# Antibody Fv variants against a Rhizobium CheY-like domain

The target is a response regulator CheY-like domain-containing protein from Rhizobium.

Target sequence: MSDIVDTRAGATKVLVVEDEFFIADELRRKLTAAGLQVLGPVSSNERALDLLEQDRPDVAVLDVHLGEARVTAVAAKLRQLNVPIVLATASLAHELASDPVLAGAVILEKPTDFGLLIETVRRAVK

Starting Fv, with heavy chain (HC) and light chain (LC) each numbered sequentially: VH: QVQLVQSGAEVKKPGASVKVSCKASGYDFFLSAMHWVRQAPGQGLEWMGYIQAINSLTSYHQNFKDRVTMTRDTSISTAYMELSRLRSDDTAVYYCARFNDLGGGISAFDIWGQGTTVTVSS VL: DIVMSQSPSSLSASVGDRVTITCKSSQSLYLDDLDKNLLAWYQQKPGKSPKLLIYWASTRASGVPDRFSGSGSGTDFTLTISSLQPEDFATYYCQQVYSGWTFGQGTKLEIK

The two are predicted to dock like this:
Amino acid sequence: MSDIVDTRAGATKVLVVEDEFFIADELRRKLTAAGLQVLGPVSSNERALDLLEQDRPDVAVLDVHLGEARVTAVAAKLRQLNVPIVLATASLAHELASDPVLAGAVILEKPTDFGLLIETVRRAVK
Amino acid sequence: QVQLVQSGAEVKKPGASVKVSCKASGYDFFLSAMHWVRQAPGQGLEWMGYIQAINSLTSYHQNFKDRVTMTRDTSISTAYMELSRLRSDDTAVYYCARFNDLGGGISAFDIWGQGTTVTVSS
Amino acid sequence: DIVMSQSPSSLSASVGDRVTITCKSSQSLYLDDLDKNLLAWYQQKPGKSPKLLIYWASTRASGVPDRFSGSGSGTDFTLTISSLQPEDFATYYCQQVYSGWTFGQGTKLEIK
């Protein structure tokens, strides 16, 4: 019962990197409603890397494309930090298989089923 | 403990299909991808493709994409590889393997099934 | 895409010998973003599935004896067995995981 009320202390921290404002805001709301602490959302590799200097997430939810850049730099840093990565993306698994930083990450196709996303995030931090 | 247990040996005629199963235990199958690798007699290892368990997304090597179908059943933590229009040169041992790359992964196949021998003869 | 070449294709050695097996890739396997070479080594004994020995070119997998070591970077990699034991009779494979999952053709090690 009290687990939901105590979401700030000891809550699982989820970094969200997504450049589409309405998608990012919906992710923040849904993850927060599920009792998760959201770091961000942020819309660029640079801002995500700045956040990672200050705080270490338990799991990250990333879009592959951030404007004209790929999220590769953030993903590489997260792998160095031993942080699990969930890709929420329109990109196909085949297209990502040749990217050594992103290959093997859990891929959730857009439009994102938020029930599945929350389940995936919780399992990834186990 | 983590393990992958495969279905038993198969003998097939040319033109038939074979479906090999791989049951996972000891880790979260739902969040993982299962890879398939085969080995013809006296030959090396040949990567065939993978399936992501959560959503059934697949990636097949070009040599197999017209004949291979990979599926899974998450309720029993089992992956399947089906190869159709079998030829005599499809005679091989077929392995499932886990690629350990989920957060803190080692970028390698750390767990392998015991192999399934498929013999294709007229 | 990435071609992996092992040498020698086979060799014979005595217990106690130092053995080296080389693996060459057609392009660099070094990934700047992770500061790792995405190369693995496997041991396969007759009738058995492969067993992981080395990942990231030089990191020994859990439970692998200290006599096994990996080295190299970029396109040139080496597996070394410092003092060969009878149980090391096997075929050894390198594998790149930089782009795809390509294995070398294997090196068969026979104990005299």
């Amino acid at each position: 019962m009290s687990d939901i009320v105590d979401t700030r202390a000891g809550a699982t921290k989820v970094l969200v990197v997504e450049d589409e404002f309405f998608i990012a805001d919906e992710l923040r709301r849904k993850l927060t409603a599920a009792g998760l602490q959201v770091l961000g959302p942020v819309s660029s590799n640079e801002r995500a890397l700045d956040l990672l200097e200050q705080d270490r997430p338990d799991v990250a939810v990333l879009d592959v494309h951030l404007g004209e850049a790929r999220v590769t730099a953030v993903a590489a840093k997260l792998r160095q930090l031993n942080v699990p990565i969930v890709l929420a993306t329109a990109s196909l698994a085949h297209e990502l298989a040749s990217d050594p930083v992103l290959a093997g990450a859990v891929i959730l196709e857009k439009p994102t089923d938020f029930g599945l996303l929350i389940e995936t995030v919780r399992r990834a931090v186990k | 403990q983590v393990q992958l247990v495969q279905s038993g040996a198969e003998v097939k005629k040319p033109g038939a299909s074979v479906k090999v199963s791989c049951k996972a235990s000891g880790y979260d199958f739902f969040l993982s991808a299962m890879h398939w690798v085969r080995q013809a007699p006296g030959q090396g290892l040949e990567w065939m493709g993978y399936i992501q368990a959560i959503n059934s997304l697949t990636s097949y090597h070009q040599n197999f994409k017209d004949r291979v179908t990979m599926t899974r059943d998450t309720s029993i933590s089992t992956a399947y590889m089906e190869l159709s229009r079998l030829r005599s040169d499809d005679t091989a041992v077929y392995y499932c393997a886990r690629f350990n790359d989920l957060g803190g992964g080692i970028s390698a196949f750390d767990i392998w099934g015991q192999g399934t021998t498929v013999t294709v003869s007229s | 895409d990435i071609v992996m070449s092992q040498s020698p294709s086979s060799l014979s050695a005595s217990v106690g010998d130092r053995v080296t097996i080389t693996c060459k890739s057609s392009q660099s396997l070094y990934l700047d973003d992770l500061d790792k070479n995405l190369l693995a080594w496997y041991q396969q004994k007759p009738g058995k599935s492969p067993k992981l020995l080395i990942y990231w070119a030089s990191t020994r997998a859990s439970g692998v004896p200290d006599r096994f070591s990996g080295s190299g970077s970029g396109t040139d990699f080496t597996l070394t067995i410092s003092s060969l034991q009878p149980e090391d009779f096997a075929t050894y494979y390198c594998q790149q995981v930089y782009s795809g999952w390509t294995f070398g053709q294997g090196t068969k090690l026979e104990i005299k």

All structures described here, and every gain, loss or lack of change in binding, are computed estimates rather than measurements.

## LC Leu31 to Asp

LC Leu31, in CDR-L1 of the starting design, packs against target Pro100 and Val101. Replacing it with Asp reduces predicted binding, and the starting design remains the running best. The variant cannot be placed on the target with confidence, so its contacts are unknown. A carboxylate probably suits this nonpolar patch poorly, since it would shed water without gaining a polar partner.

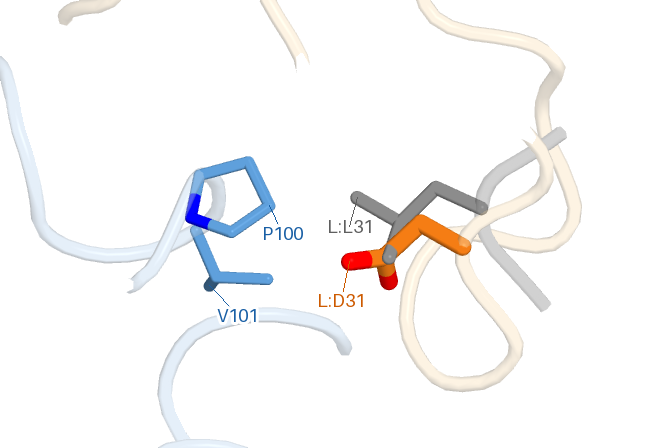
LC Leu31 to Asp beside target Pro100 and Val101, with the old side chain gray, the new one orange and target residues blue. Only one of the repeated predictions is pictured each time, with dashes for its possible hydrogen bonds; a bond that most other predictions lack is treated as absent in the text.

## HC Phe30 to Leu and LC Leu38 to Phe

HC Phe30, in CDR-H1, rests on target Leu116, Glu119 and Arg123, while LC Leu38, in CDR-L1, only grazes target Pro100. With Leu and Phe in their respective places, predicted binding is improved, and both substitutions are carried forward.

LC Phe38 now packs against target Pro100, whereas HC Leu30 keeps only target Arg123. HC Leu31 also loses target Thr120, and HC Ile54 loses target Val106. Aromatic rings stack well on proline, which may outweigh these losses, although this design does not separate the two substitutions.

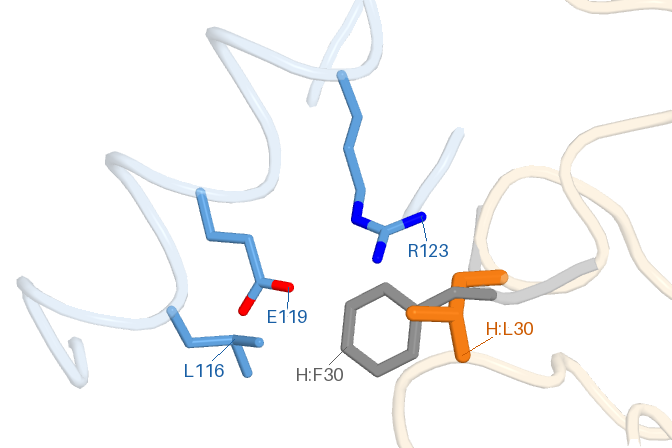
HC Phe30 to Leu, with target Leu116, Glu119 and Arg123.

## HC Ser107 to Phe

In CDR-H3, HC Ser107 forms a hydrogen bond with target Arg79. Phe at this position greatly reduces predicted binding, and Ser is retained. No reliable model of the complex emerges. Phe has no hydroxyl to make the bond, and its ring may be too large for the space beside the arginine.

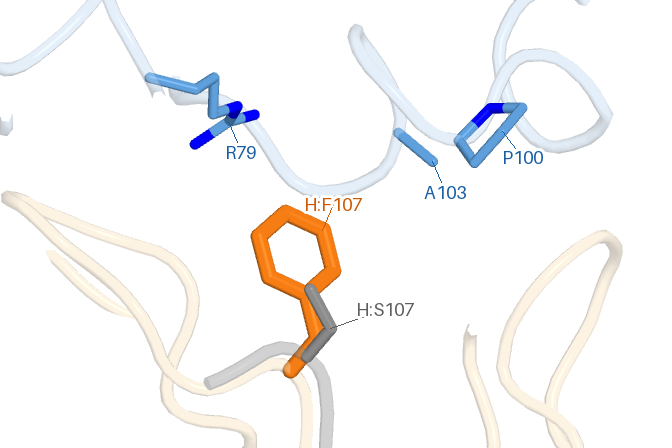
HC Ser107 to Phe, with target Arg79, Pro100 and Ala103.

## HC Gln52 to Phe and LC Tyr98 to Ile

HC Gln52, in CDR-H2, lies against target Val106 and Ile107 and hydrogen-bonds to the backbone of the latter. LC Tyr98, in CDR-L3, contacts target Pro100. Changing them to Phe and Ile gives reduced predicted binding, so neither substitution is kept. The binding geometry is uncertain. Losing the amide that binds the target strand, the ring beside the proline, or both could be responsible.

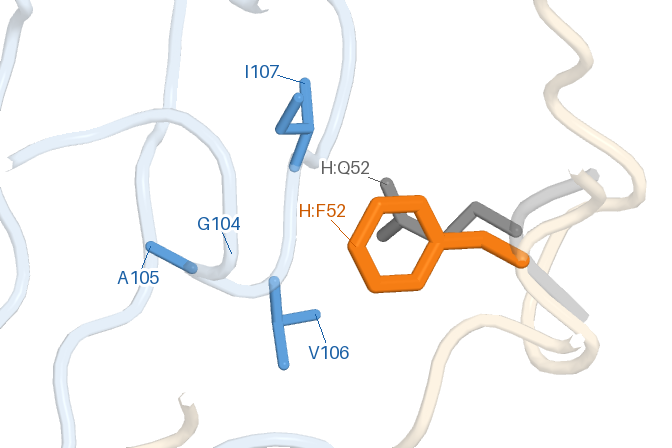
HC Gln52 to Phe, with target Gly104, Ala105, Val106 and Ile107.

## LC Asp33 to Glu

LC Asp33, in CDR-L1, touches target Ala76 and makes a backbone hydrogen bond to target Gln80. Predicted binding is essentially unchanged with Glu, and the running best keeps Asp. Glu reproduces the same contacts, probably because the charge is conserved and a backbone bond depends little on side-chain length.

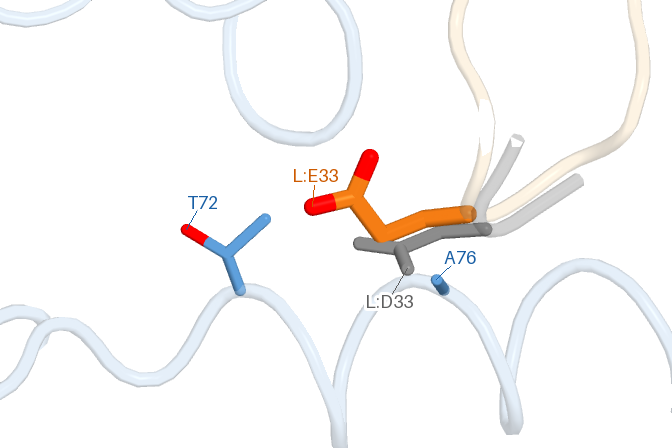
LC Asp33 to Glu, with target Thr72 and Ala76.

## HC Asp101 to Gly

HC Asp101, in CDR-H3, forms a salt bridge with target Arg79 and packs against target Gly104. Substituting Gly greatly improves predicted binding, and this design becomes the running best.

Gly makes only marginal contact with either residue, so the contacts do not explain the gain. Glycine may let the loop adopt a more favorable conformation, or the cost of partly burying the carboxylate may have exceeded the value of its salt bridge.

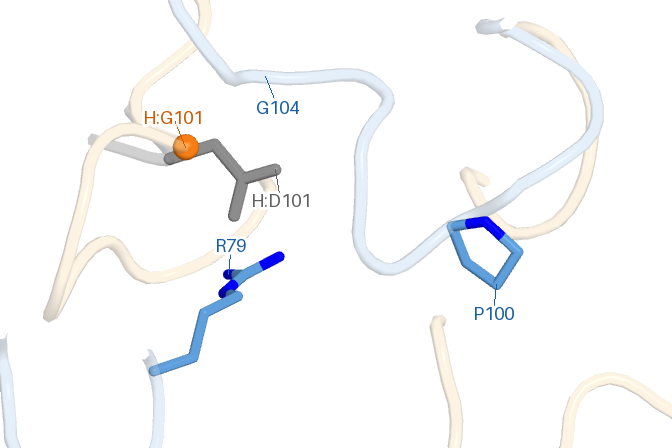
HC Asp101 to Gly, with target Arg79, Pro100 and Gly104.

## LC Phe38 to Ile

The ring of LC Phe38 sits against target Pro100. When Ile replaces it, predicted binding is reduced, and Phe stays. Ile scarcely reaches the proline, and a new backbone hydrogen bond from HC Gly103 to target Arg79 apparently does not compensate. The original Leu made similarly faint contact, suggesting that these smaller aliphatic side chains cannot cover the proline as a ring does.

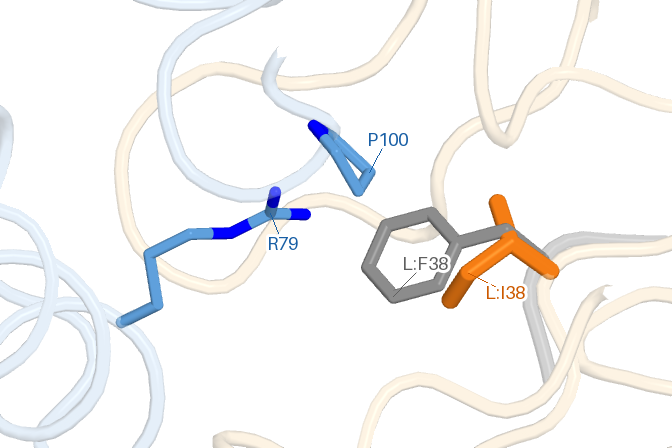
LC Phe38 to Ile, with target Arg79 and Pro100.

## HC Gln52 to Leu

This design changes only HC Gln52, which contacts target Val106 and Ile107 and bonds to the strand backbone. Predicted binding is greatly reduced with Leu, and the substitution is dropped.

Leu still touches target Ile107 but makes no hydrogen bond. Nearby packing shifts: HC Leu31 gains target Val106, and HC Ile54 trades target Thr120 for Val106 and Leu108. The likely lesson is that added nonpolar contact cannot replace a polar partner for this exposed backbone.

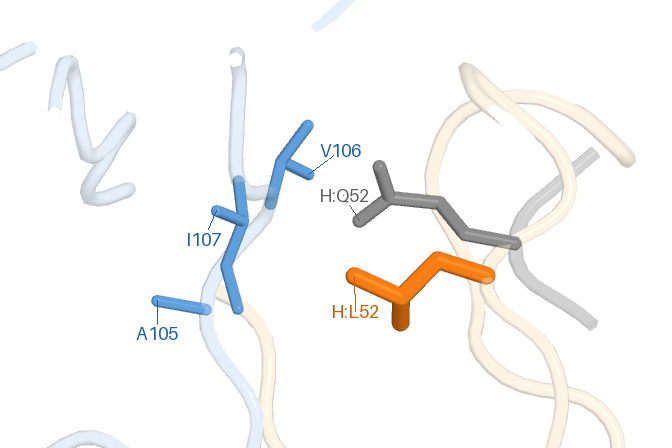
HC Gln52 to Leu, with target Ala105, Val106 and Ile107.

## LC Leu34 to Tyr

LC Leu34, in CDR-L1, lies on a target helix at Ala76, Arg79 and Gln80. Tyr causes a large reduction in predicted binding, leaving the running best as it is. The modelled complex is too uncertain to assign contacts. A long, rigid phenol may not fit where Leu sits closely against the helix.

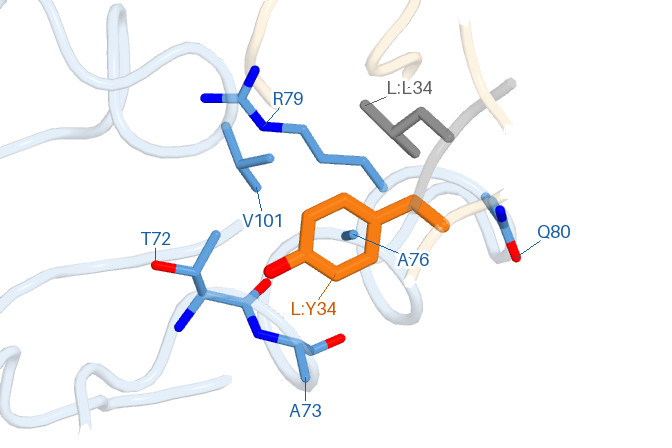
LC Leu34 to Tyr, with target residues including Ala76, Arg79 and Gln80.

## HC Ala33 to Gln

HC Ala33, in CDR-H1, has no consistent contact with the target. With Gln here, predicted binding is improved, and the substitution joins the running best. Gln hydrogen-bonds to the backbone of target Ala103, and HC Leu102 gains packing against target Val106. The longer side chain appears to span a gap that Ala cannot, bringing an amide to an available backbone group in the target loop.

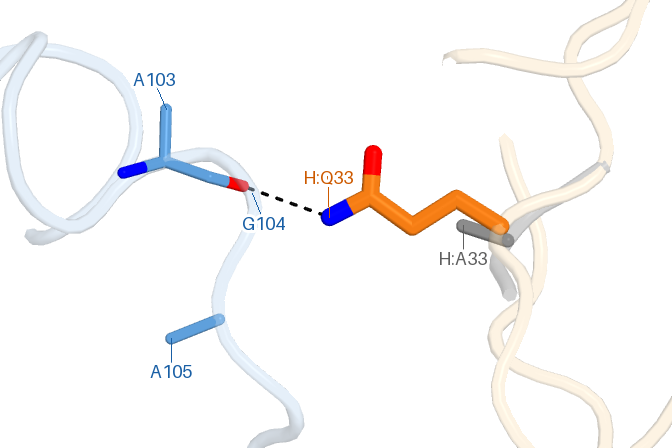
HC Ala33 to Gln, with target Ala103, Gly104 and Ala105.

## LC Ser99 to Asp

LC Ser99, in CDR-L3, brushes target Ala97 and Ser98. Asp leaves predicted binding about the same and is not adopted. It packs against target Ser98, while LC Leu34 loses contact with target Arg79. These changes may offset each other, and the added charge finds no salt-bridge partner.

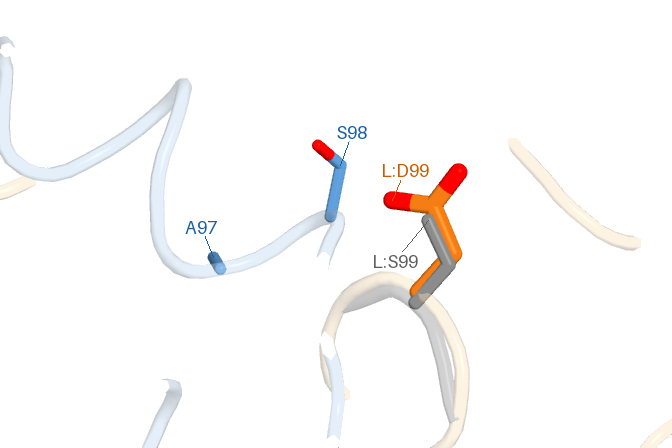
LC Ser99 to Asp, with target Ala97 and Ser98.

## HC Leu102 to Phe and LC Tyr98 to Leu

HC Leu102, in CDR-H3, packs against target Pro84 and Val106, and LC Tyr98 against target Pro100. The design with Phe and Leu at these respective positions shows reduced predicted binding and is set aside.

HC Phe102 extends its contacts to target Ala105 and Ala124, and LC Leu98 still meets target Pro100. However, HC Leu31 loses target Ala124, HC Phe99 loses target Gly104, and the backbone bond from HC Gly105 to target Arg79 disappears. The larger ring may displace its neighbors, though removing the LC aromatic ring could also contribute.

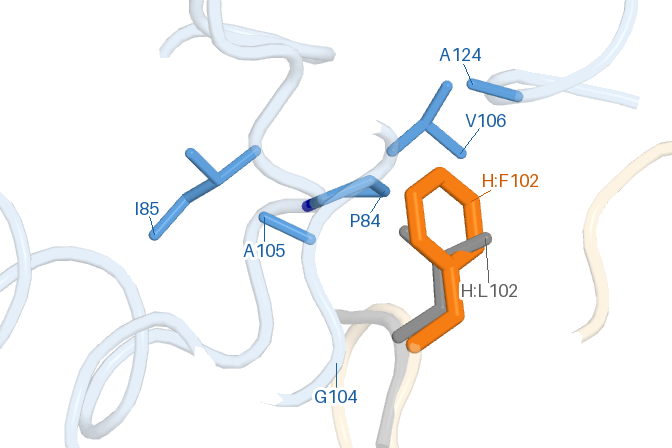
HC Leu102 to Phe, with target residues including Pro84, Ala105, Val106 and Ala124.

## HC Leu31 to Tyr and HC Leu102 to Val

HC Leu31, in CDR-H1, contacts a target helix at Thr120, Arg123 and Ala124, while HC Leu102 covers target Pro84 and Val106. Substituting Tyr and Val reduces predicted binding, so both leucines remain.

HC Tyr31 exchanges target Thr120 for Val106, and HC Val102 only skims target Gly104 and Val106. The contact of HC Phe99 with target Gly104 and the bond from HC Gly105 to target Arg79 are again lost. Both designs that alter HC Leu102 share these losses, hinting that Leu helps seat CDR-H3, but neither isolates its effect.

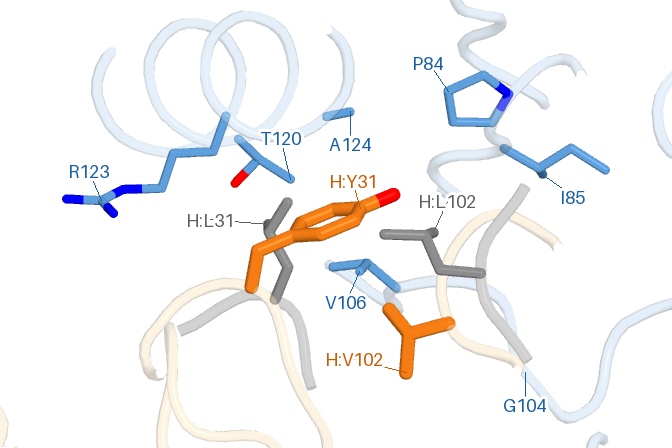
HC Leu31 to Tyr and HC Leu102 to Val, with target residues including Pro84, Val106, Thr120, Arg123 and Ala124.

## HC Leu57 to Trp

HC Leu57, in CDR-H2, rests against target Ala93, Ile107 and Glu109. Predicted binding is reduced by Trp, which is not carried forward. The indole reaches target Leu96 but gives up Glu109. Elsewhere, HC Leu102 loses target Val106 and LC Leu34 loses target Arg79, suggesting that the extra bulk shifts the Fv on the target.

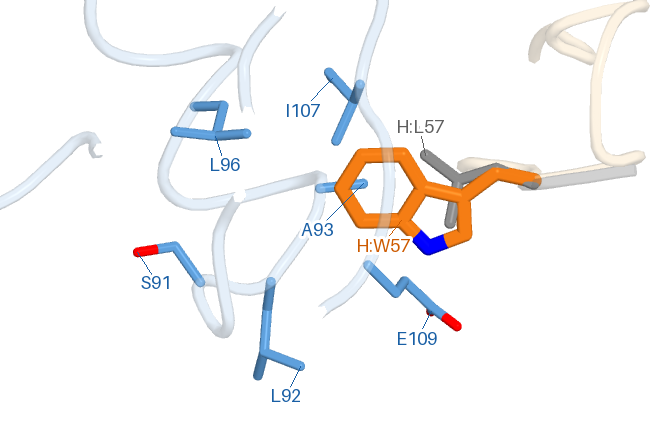
HC Leu57 to Trp, with target residues including Ala93, Leu96, Ile107 and Glu109.

## HC Gln52 to Ile and LC Phe38 to Trp

HC Gln52 packs along the target strand and bonds to its backbone at Ile107, and LC Phe38 covers target Pro100. Introducing Ile and Trp, respectively, greatly reduces predicted binding, and the running best stands.

HC Ile52 touches target Ile107 without the hydrogen bond, and LC Trp38 maintains the proline contact. HC Gly101 replaces HC Gly105 as a backbone partner of target Arg79, HC Leu102 loses target Pro84, and LC Asp33 loses target Ala76. The missing amide is a plausible cause, given the result with Leu at HC position 52, but Trp may share responsibility.

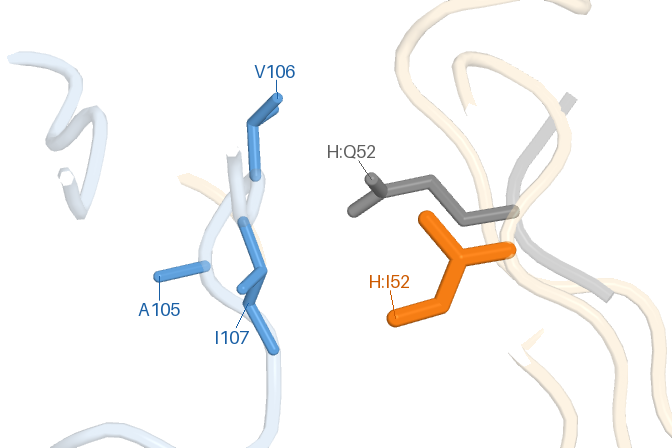
HC Gln52 to Ile, with target Ala105, Val106 and Ile107.

## LC Trp101 to Tyr

LC Trp101, in CDR-L3, packs against target Ala97. Tyr has no appreciable effect on predicted binding, and Trp is retained. The smaller ring lightly touches target Ala97 and Ala103, and LC Leu31 loses target Val101. Close packing by the indole therefore seems to contribute little beyond what Tyr provides.

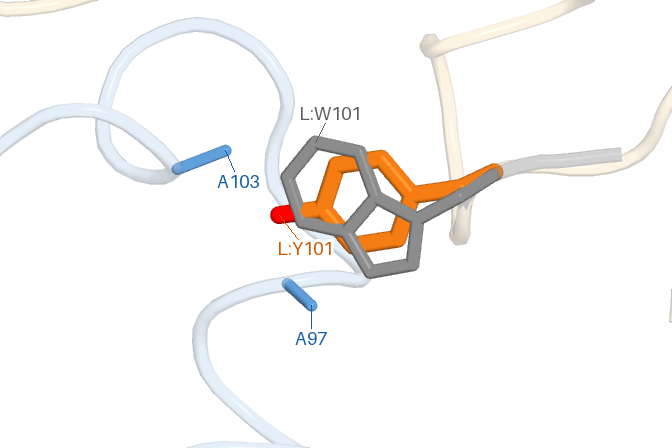
LC Trp101 to Tyr, with target Ala97 and Ala103.

## LC Phe38 to Ile in the HC Gln33 background

LC Phe38, still against target Pro100, is changed to Ile in a running best that now includes HC Gln33. Predicted binding is again reduced, and Phe is kept. Ile makes only glancing contact with the proline, supporting the inference that the ring's packing matters in both backgrounds.

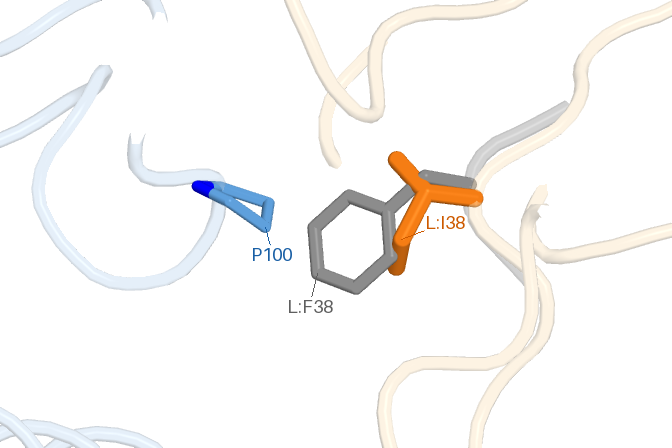
LC Phe38 to Ile, with target Pro100.

## The resulting design and the target's preferences

The best design overall combines HC Phe30 to Leu, HC Ala33 to Gln, HC Asp101 to Gly and LC Leu38 to Phe. Its predicted binding is greatly improved over the start, and its interface is modelled with confidence.

Its sequence is: VH: QVQLVQSGAEVKKPGASVKVSCKASGYDFLLSQMHWVRQAPGQGLEWMGYIQAINSLTSYHQNFKDRVTMTRDTSISTAYMELSRLRSDDTAVYYCARFNGLGGGISAFDIWGQGTTVTVSS VL: DIVMSQSPSSLSASVGDRVTITCKSSQSLYLDDLDKNFLAWYQQKPGKSPKLLIYWASTRASGVPDRFSGSGSGTDFTLTISSLQPEDFATYYCQQVYSGWTFGQGTKLEIK

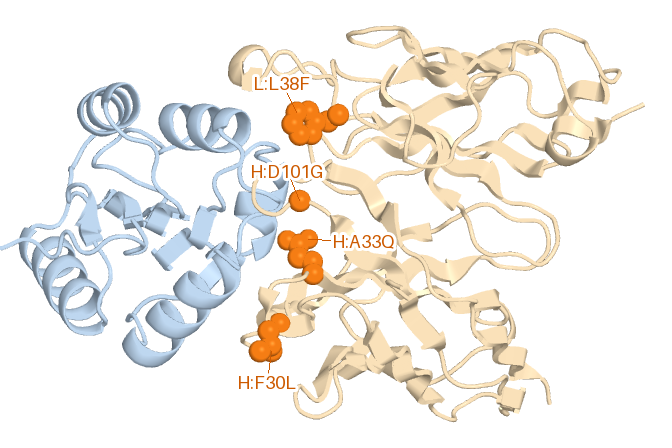
The whole complex, with the target pale blue, the binder pale orange and the side chains that differ from the start as orange spheres.

The predictions favor amide side chains facing the target's exposed backbone: HC Gln33 at target Ala103, and HC Gln52 and Asn55 at target Ile107. Around target Arg79 they favor small, neutral CDR-H3 residues, with Gly at HC position 101 and hydrogen bonds from HC Ser107 and the backbones of HC Gly103 and Gly105.

At target Pro100 and Val101, the favored surface is nonpolar and partly aromatic, formed by LC Leu31, Phe38 and Tyr98. Medium-sized aliphatic side chains supply much of the remaining packing. LC Leu34 lies on the target helix at Ala76, HC Leu102 on target Pro84 and Val106, HC Leu57 beside target Ile107, and HC Leu30, Leu31 and Ile54 along the target helix from Leu116 to Ala124.

The tested substitutions at LC positions 33, 99 and 101 are tolerated without benefit. The predictions argue against a negative charge at LC position 31, Ile at LC position 38, a nonpolar residue at HC position 52, and bulky aromatics at LC position 34 or HC positions 57 and 107.